# Reading a nanobody interface on a winged helix protein

Our starting design is a nanobody that sits across a helix and the neighbouring strands of a winged helix-turn-helix DNA-binding protein from Streptosporangiaceae.

Target: MTSDGDHPGRHSWTFLSNHAHVLACLDRDPDATMREVAAQVGITLRGVQAIVADLAREGYVHVERQGRRNHYTVLRDRPLRHPLERHASVGGLLGALRPEQAAHRADVG

Starting binder: EVQLVESGGGLVQAGGSLRLSCVASGISVSDSALAWYRQPPGNERDWVATISRKVPLYADSVKGRFTVSRDNAKNTLYLQMNSLEPEDTATYYCWDEINLIWGQGTLVTVSS

Folding the sequences together gives this model.
Amino acid sequence: MTSDGDHPGRHSWTFLSNHAHVLACLDRDPDATMREVAAQVGITLRGVQAIVADLAREGYVHVERQGRRNHYTVLRDRPLRHPLERHASVGGLLGALRPEQAAHRADVG
Amino acid sequence: EVQLVESGGGLVQAGGSLRLSCVASGISVSDSALAWYRQPPGNERDWVATISRKVPLYADSVKGRFTVSRDNAKNTLYLQMNSLEPEDTATYYCWDEINLIWGQGTLVTVSS
Repeated sequence: MTSDGDHPGRHSWTFLSNHAHVLACLDRDPDATMREVAAQVGITLRGVQAIVADLAREGYVHVERQGRRNHYTVLRDRPLRHPLERHASVGGLLGALRPEQAAHRADVG
Repeated sequence: EVQLVESGGGLVQAGGSLRLSCVASGISVSDSALAWYRQPPGNERDWVATISRKVPLYADSVKGRFTVSRDNAKNTLYLQMNSLEPEDTATYYCWDEINLIWGQGTLVTVSS
């Protein structure tokens, strides 16, 4: 017998922060628009813009203007921020999130 | 609100040096990701260098010759350009990677 109350928070939490989700989106598609990223992550456009500002400010993403669109470079060699994570790199994290076939792509910016 | 104003451009001989300035208002340079781009005559704007809170990044073509830095007290971004070559001739622009705002540019001409 199913109860809606038996699964509190399963849809309301994830293992990774939205900063990590945005990084994954931009690493996969460096030419994505902020609206596309917002749709994929499931947050507002303002939320994505705030996250991208955080990432750019701290040197995790380089934002380059190419014509009418931005191009994003994820700085994969940068260490993660939390003391529990600081020995891992952004590239290591994102590699763990990719399908195994995609993990062999040599994409350095 | 956010404004970037470049200055320091001019005519310089090949092998010479020049320091460009970008004075910011409406933001703090210490809490931003700011970049230099350049547009050679008749060409597209090319990325030159970016500085965030962390280590600055440089295009391969300028590594070792150009240095980006900032002065938080003056709210100013700098581009020190050494060993200039005629190929460095361009209008140089300041770019805010967060607010997506361009400055008006400053012209650098490197003569042989």

Numbering runs sequentially along each chain, not by an antibody scheme. The binder's CDR1 and CDR2 meet the target's helix around Arg57, CDR3 spans helix and strand, and framework aromatics lie along the target's His62 to Arg65.

Every structure and binding change here is a computed prediction, not an observation. Each candidate carries substitutions in the binder and faces the reference, our best design so far.

## 1. Leu57Phe

Leu57, in CDR2, rests against the target's Leu75. Honestly, this mutant looks like a step backward in predicted binding. No reliable pose emerges; perhaps the rigid ring fits poorly here.

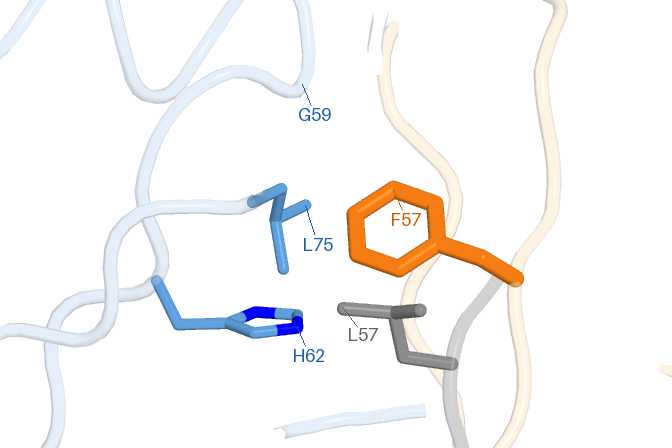
Leu57Phe near the target's Gly59, His62 and Leu75, with the old side chain gray, the new one orange and target residues blue. These views use one predicted model apiece and draw its polar contacts as dashes; the description keeps to bonds found in a majority of the models.

## 2. Lys54Arg + Ile98Leu

Lys54, in CDR2, lies against the target's like-charged Arg78, while CDR3's Ile98 touches its Ala53 and Arg57. If we introduce both substitutions, we see looser predicted binding and an uncertain pose. Arginine keeps the charge conflict and leucine moves a branch; either could matter.

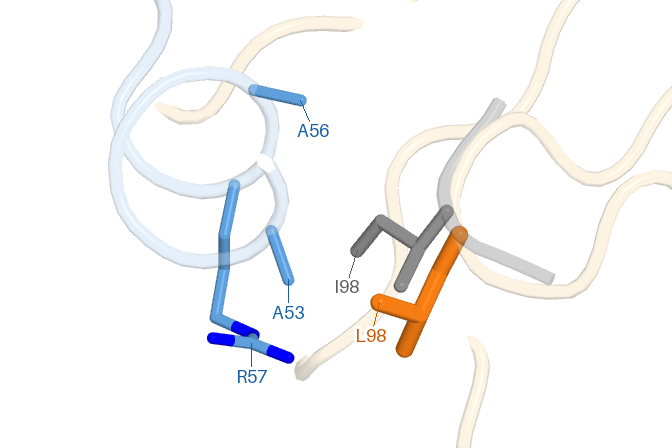
Ile98Leu near the target's Ala53, Ala56 and Arg57.

## 3. Lys54Tyr + Leu100Phe

Again we change Lys54, now alongside CDR3's Leu100, which grazes the target's Val63 and Asn70. The predicted consequence for complex formation is a gain, and this becomes our reference. Tyr54 contacts the target's Gly59, Leu75 and Arg78, and Phe100 reaches its Met34. Relieved repulsion and added hydrophobic contact may both contribute.

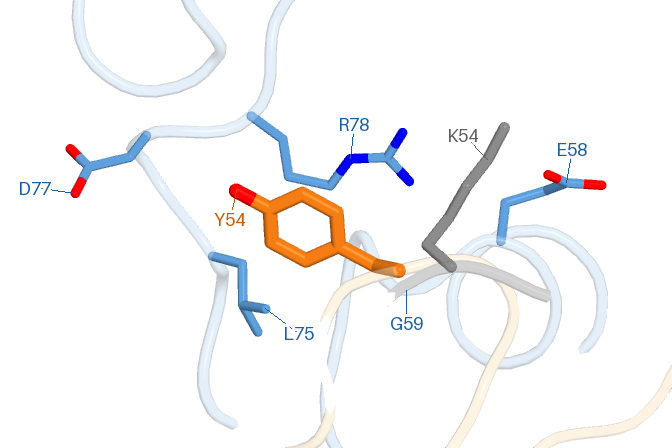
Lys54Tyr near the target's Gly59, Leu75 and Arg78.

## 4. Ser52Thr

Ser52, in CDR2, skims the target from Ala56 to Gly59. Introduced here, threonine is a predicted setback. It does settle against the target's Gly59, so the contacts don't explain the loss.

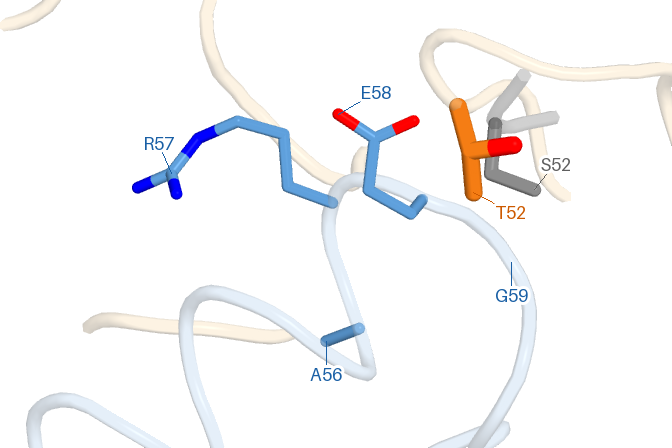
Ser52Thr beside the target's Ala56 through Gly59.

## 5. Tyr54His + Trp95Gln

Tyr54 covers the target's Gly59, Leu75 and Arg78; CDR3's Trp95 leans on its Arg65. With this pair, predicted binding weakens sharply, leaving no trustworthy pose. Both side chains become smaller and more polar, probably sacrificing packing surface.

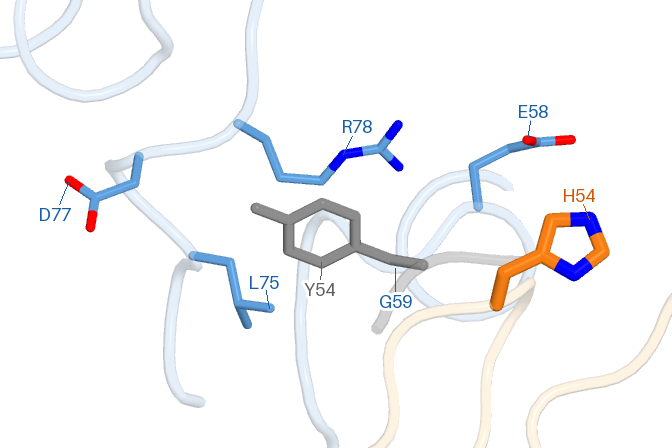
Tyr54His near the target's Gly59, Leu75 and Arg78.

## 6. Ala33Tyr + Arg53Glu

CDR1's Ala33 touches the target's Ala56. CDR2's Arg53 forms a salt bridge with the target's Glu58 and a backbone hydrogen bond with its Arg57. This mutant looks like a big step backward in the prediction, and its placement is unresolved. Glutamate would face another acid, and tyrosine may crowd alanine's spot.

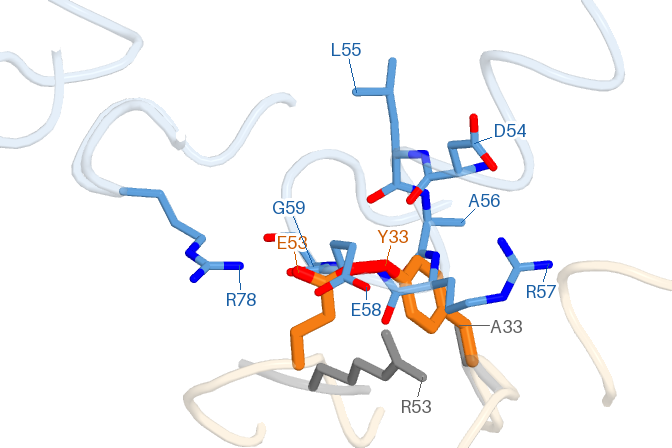
Ala33Tyr + Arg53Glu near the target's Ala56, Arg57 and Glu58.

## 7. Tyr54Phe + Glu97Met

Tyr54 sits by the target's Leu75 and Arg78, while CDR3's Glu97 hydrogen-bonds to its His62 and Val63 backbone. Introduce both, and we see tighter predicted binding, so we carry both forward. Phe54 keeps tyrosine's contacts. Met97 trades the hydrogen bonds for packing on those same residues, and the binder's Thr50 gains packing against the target's His62. Perhaps this patch prefers a flexible hydrophobe to a partly buried charge.

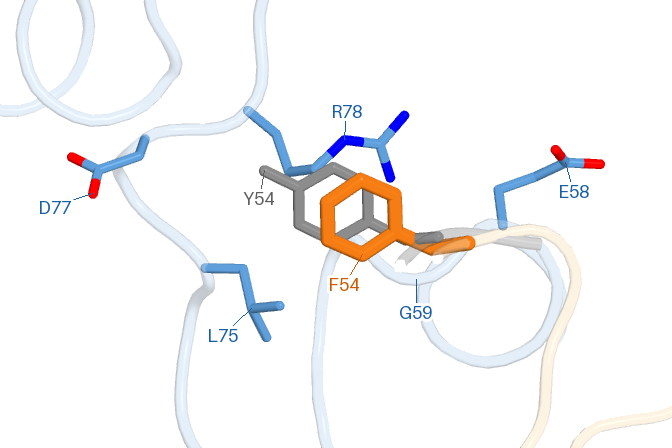
Tyr54Phe near the target's Gly59, Leu75 and Arg78.

## 8. Ala33Gln + Arg53Leu

We return to Ala33, against the target's Ala56, and Arg53, paired with its Glu58. The computed consequence is a large loss, with no dependable pose. Leucine cannot make the salt bridge, though glutamine's extra bulk could also be responsible.

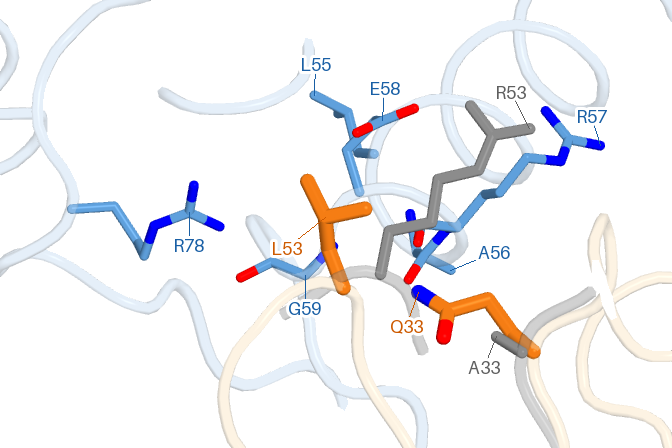
Ala33Gln + Arg53Leu near the target's Ala56, Arg57 and Glu58.

## 9. Trp95Tyr

In our reference, Trp95 lies against the target's Val63 and Arg65. Tyrosine here is a major predicted setback, and the complex cannot be placed reliably. Aromatic character alone seems insufficient; tryptophan's broad double ring probably matters.

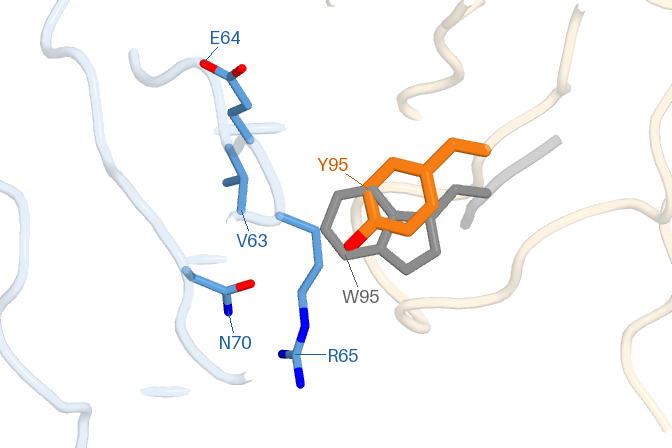
Trp95Tyr near the target's Val63, Glu64 and Arg65.

## 10. Thr50Lys + Leu57Tyr

CDR2's Thr50 hydrogen-bonds to the target's His62, which Leu57 now touches too. With these substitutions, predicted binding weakens greatly and the pose is uncertain. Two larger side chains may overcrowd that histidine.

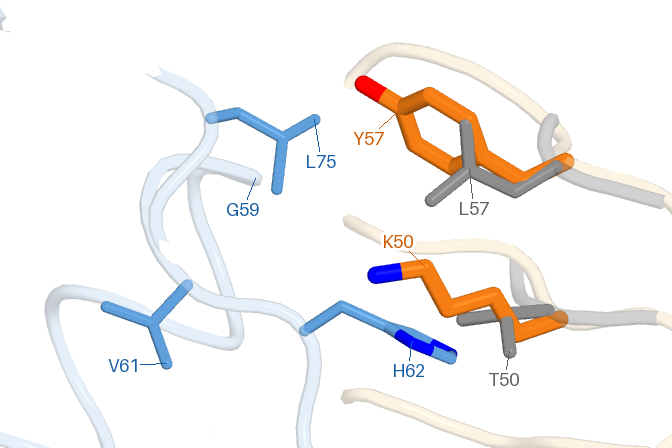
Thr50Lys + Leu57Tyr near the target's His62 and Leu75.

## 11. Phe100Met

In the current reference, Phe100 only brushes the target's Val63 and Asn70. Honestly, methionine looks like a long step backward in predicted binding. It grazes the target's Arg65 and Asn70, while the binder's Phe54 loses the target's Leu75. The ring may help position the binder, but these light contacts hardly explain so large a drop.

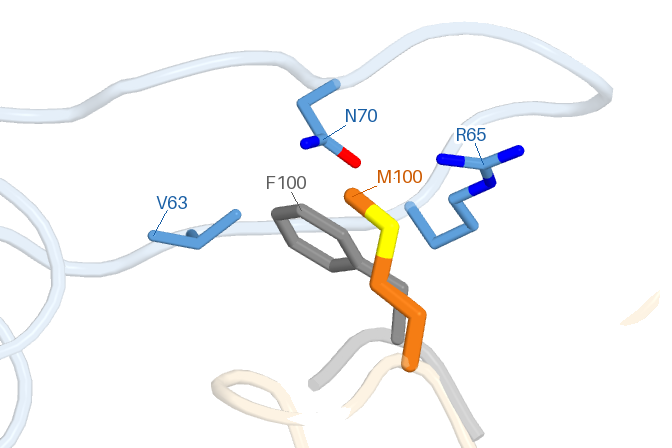
Phe100Met near the target's Val63, Arg65 and Asn70.

## 12. Thr50Val + Phe100Ile

Thr50 bonds to the target's His62, and Phe100 skims its Val63 and Asn70. If we change both, we see much looser predicted binding and no credible pose. Valine keeps threonine's shape but lacks its hydroxyl, although losing the ring at 100 might suffice.

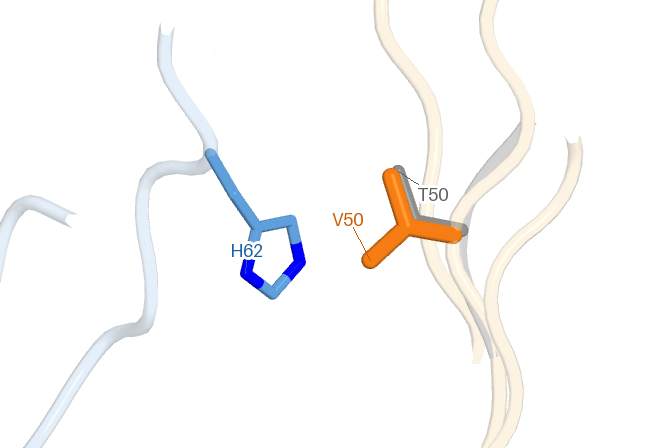
Thr50Val beside the target's His62.

## 13. Phe54Trp

Phe54 contacts the target's Gly59, Leu75 and Arg78. The predicted consequence of tryptophan is essentially no difference, so the reference stays. Trp54 packs only against the target's Arg78, where its larger face may offset the lost contacts.

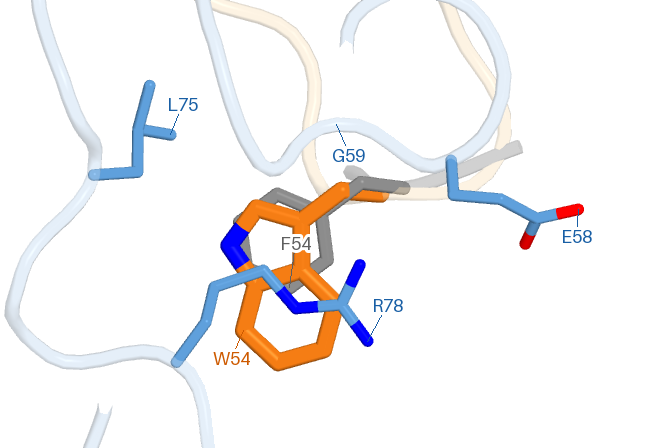
Phe54Trp near the target's Gly59, Leu75 and Arg78.

## 14. Asp31Trp + Trp95Asn

CDR1's Asp31 makes a backbone hydrogen bond to the target's Arg57, and Trp95 covers its Val63 and Arg65. This pair is a severe predicted setback, without a reliable pose. Removing Trp95 is a plausible cause, so we learn little about position 31.

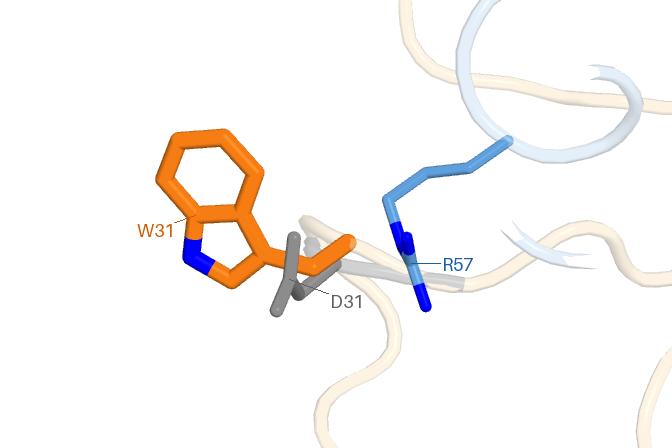
Asp31Trp beside the target's Arg57.

## 15. Leu57Phe + Ile98His

Leu57 touches the target's His62, and Ile98 its Ala53 and Arg57. With both replaced, predicted binding falls steeply and placement is unclear. Phe57 already fared poorly alone, and polar histidine may suit the helix surface less than isoleucine.

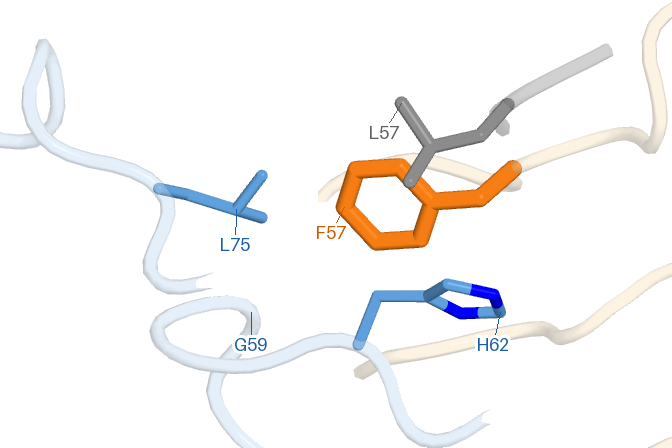
Leu57Phe near the target's Gly59, His62 and Leu75.

## 16. Asp31Met + Ser52Tyr

Asp31 bonds to the target's Arg57, while Ser52 lightly touches its Ala56, Arg57 and Gly59. This mutant looks much worse in the prediction, with no settled pose. Position 52 may lack room, as threonine suggested, and losing the acid near arginine could also hurt.

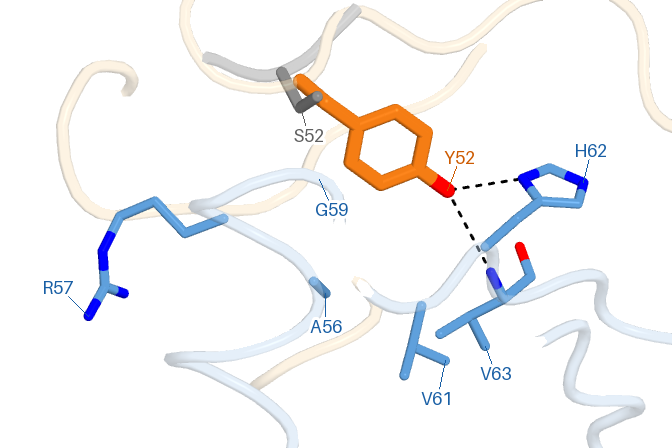
Ser52Tyr near the target's Ala56, Arg57 and Gly59.

## 17. Phe54Tyr

Phe54 lies against the target's Gly59, Leu75 and Arg78. Restore the hydroxyl, and we see tighter predicted binding, giving us a new reference. Tyr54 contacts the target's Leu75 and Arg78, with no new hydrogen bond to explain the gain. This candidate differs from candidate 3 only by Glu97Met, so methionine likely drove candidate 7's improvement.

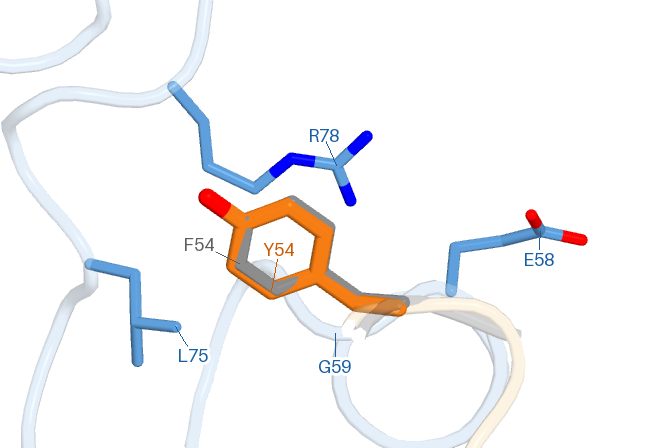
Phe54Tyr near the target's Gly59, Leu75 and Arg78.

## 18. Tyr54Gly + Leu57Ala

Tyr54 rests on the target's Leu75 and Arg78, and Leu57 on its His62 and Leu75. The computed consequence is a heavy loss, with the pose undetermined. Trimming both side chains probably leaves that patch uncovered.

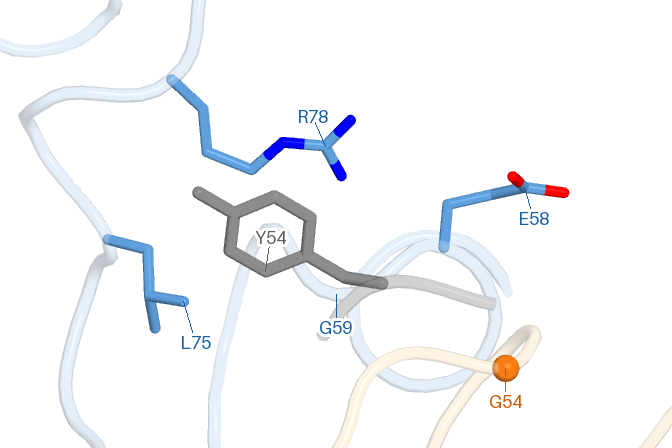
Tyr54Gly near the target's Gly59, Leu75 and Arg78.

## What this target wants

Our best design is candidate 17, carrying Lys54Tyr + Glu97Met + Leu100Phe. Its predicted binding is far better than the start's, with moderate confidence in the interface.

Final binder: EVQLVESGGGLVQAGGSLRLSCVASGISVSDSALAWYRQPPGNERDWVATISRYVPLYADSVKGRFTVSRDNAKNTLYLQMNSLEPEDTATYYCWDMINFIWGQGTLVTVSS

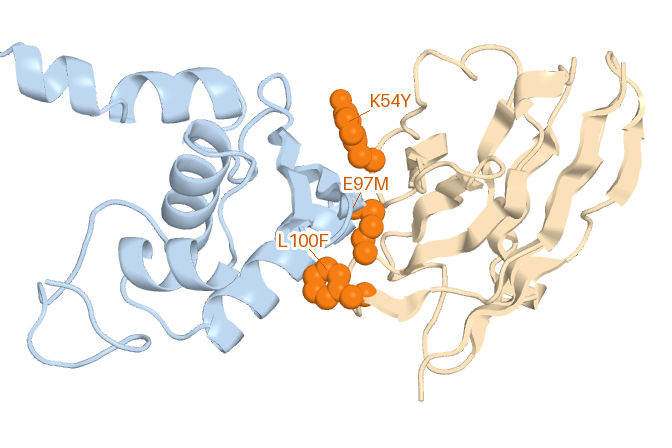
The final complex, with the target pale blue, the binder pale orange and side chains that differ from the start as orange spheres.

The predictions favor an uncharged aromatic at binder position 54, preferably tyrosine, against the target's Leu75 and Arg78. They favor methionine at 97, over the target's His62 and Val63, and tryptophan at 95, against its Val63 and Arg65. They also prefer phenylalanine at 100, which reaches the target's Met34 in the final model.

Around those, they favor keeping the binder's small Ser52 and aliphatic Leu57. Its Asp31 and Ile98 by the target's Arg57, compact Ala33, hydrogen-bonding Thr50 and salt-bridging Arg53 also look worth retaining, though these were only changed in pairs. Framework residues Tyr37, Trp47 and Trp102 support the interface but remain untested.

The predictions suggest avoiding positive charge beside the target's Arg78, loss of the salt bridge to its Glu58, extra bulk at binder positions 52 and 57, and smaller side chains at 95 and 100.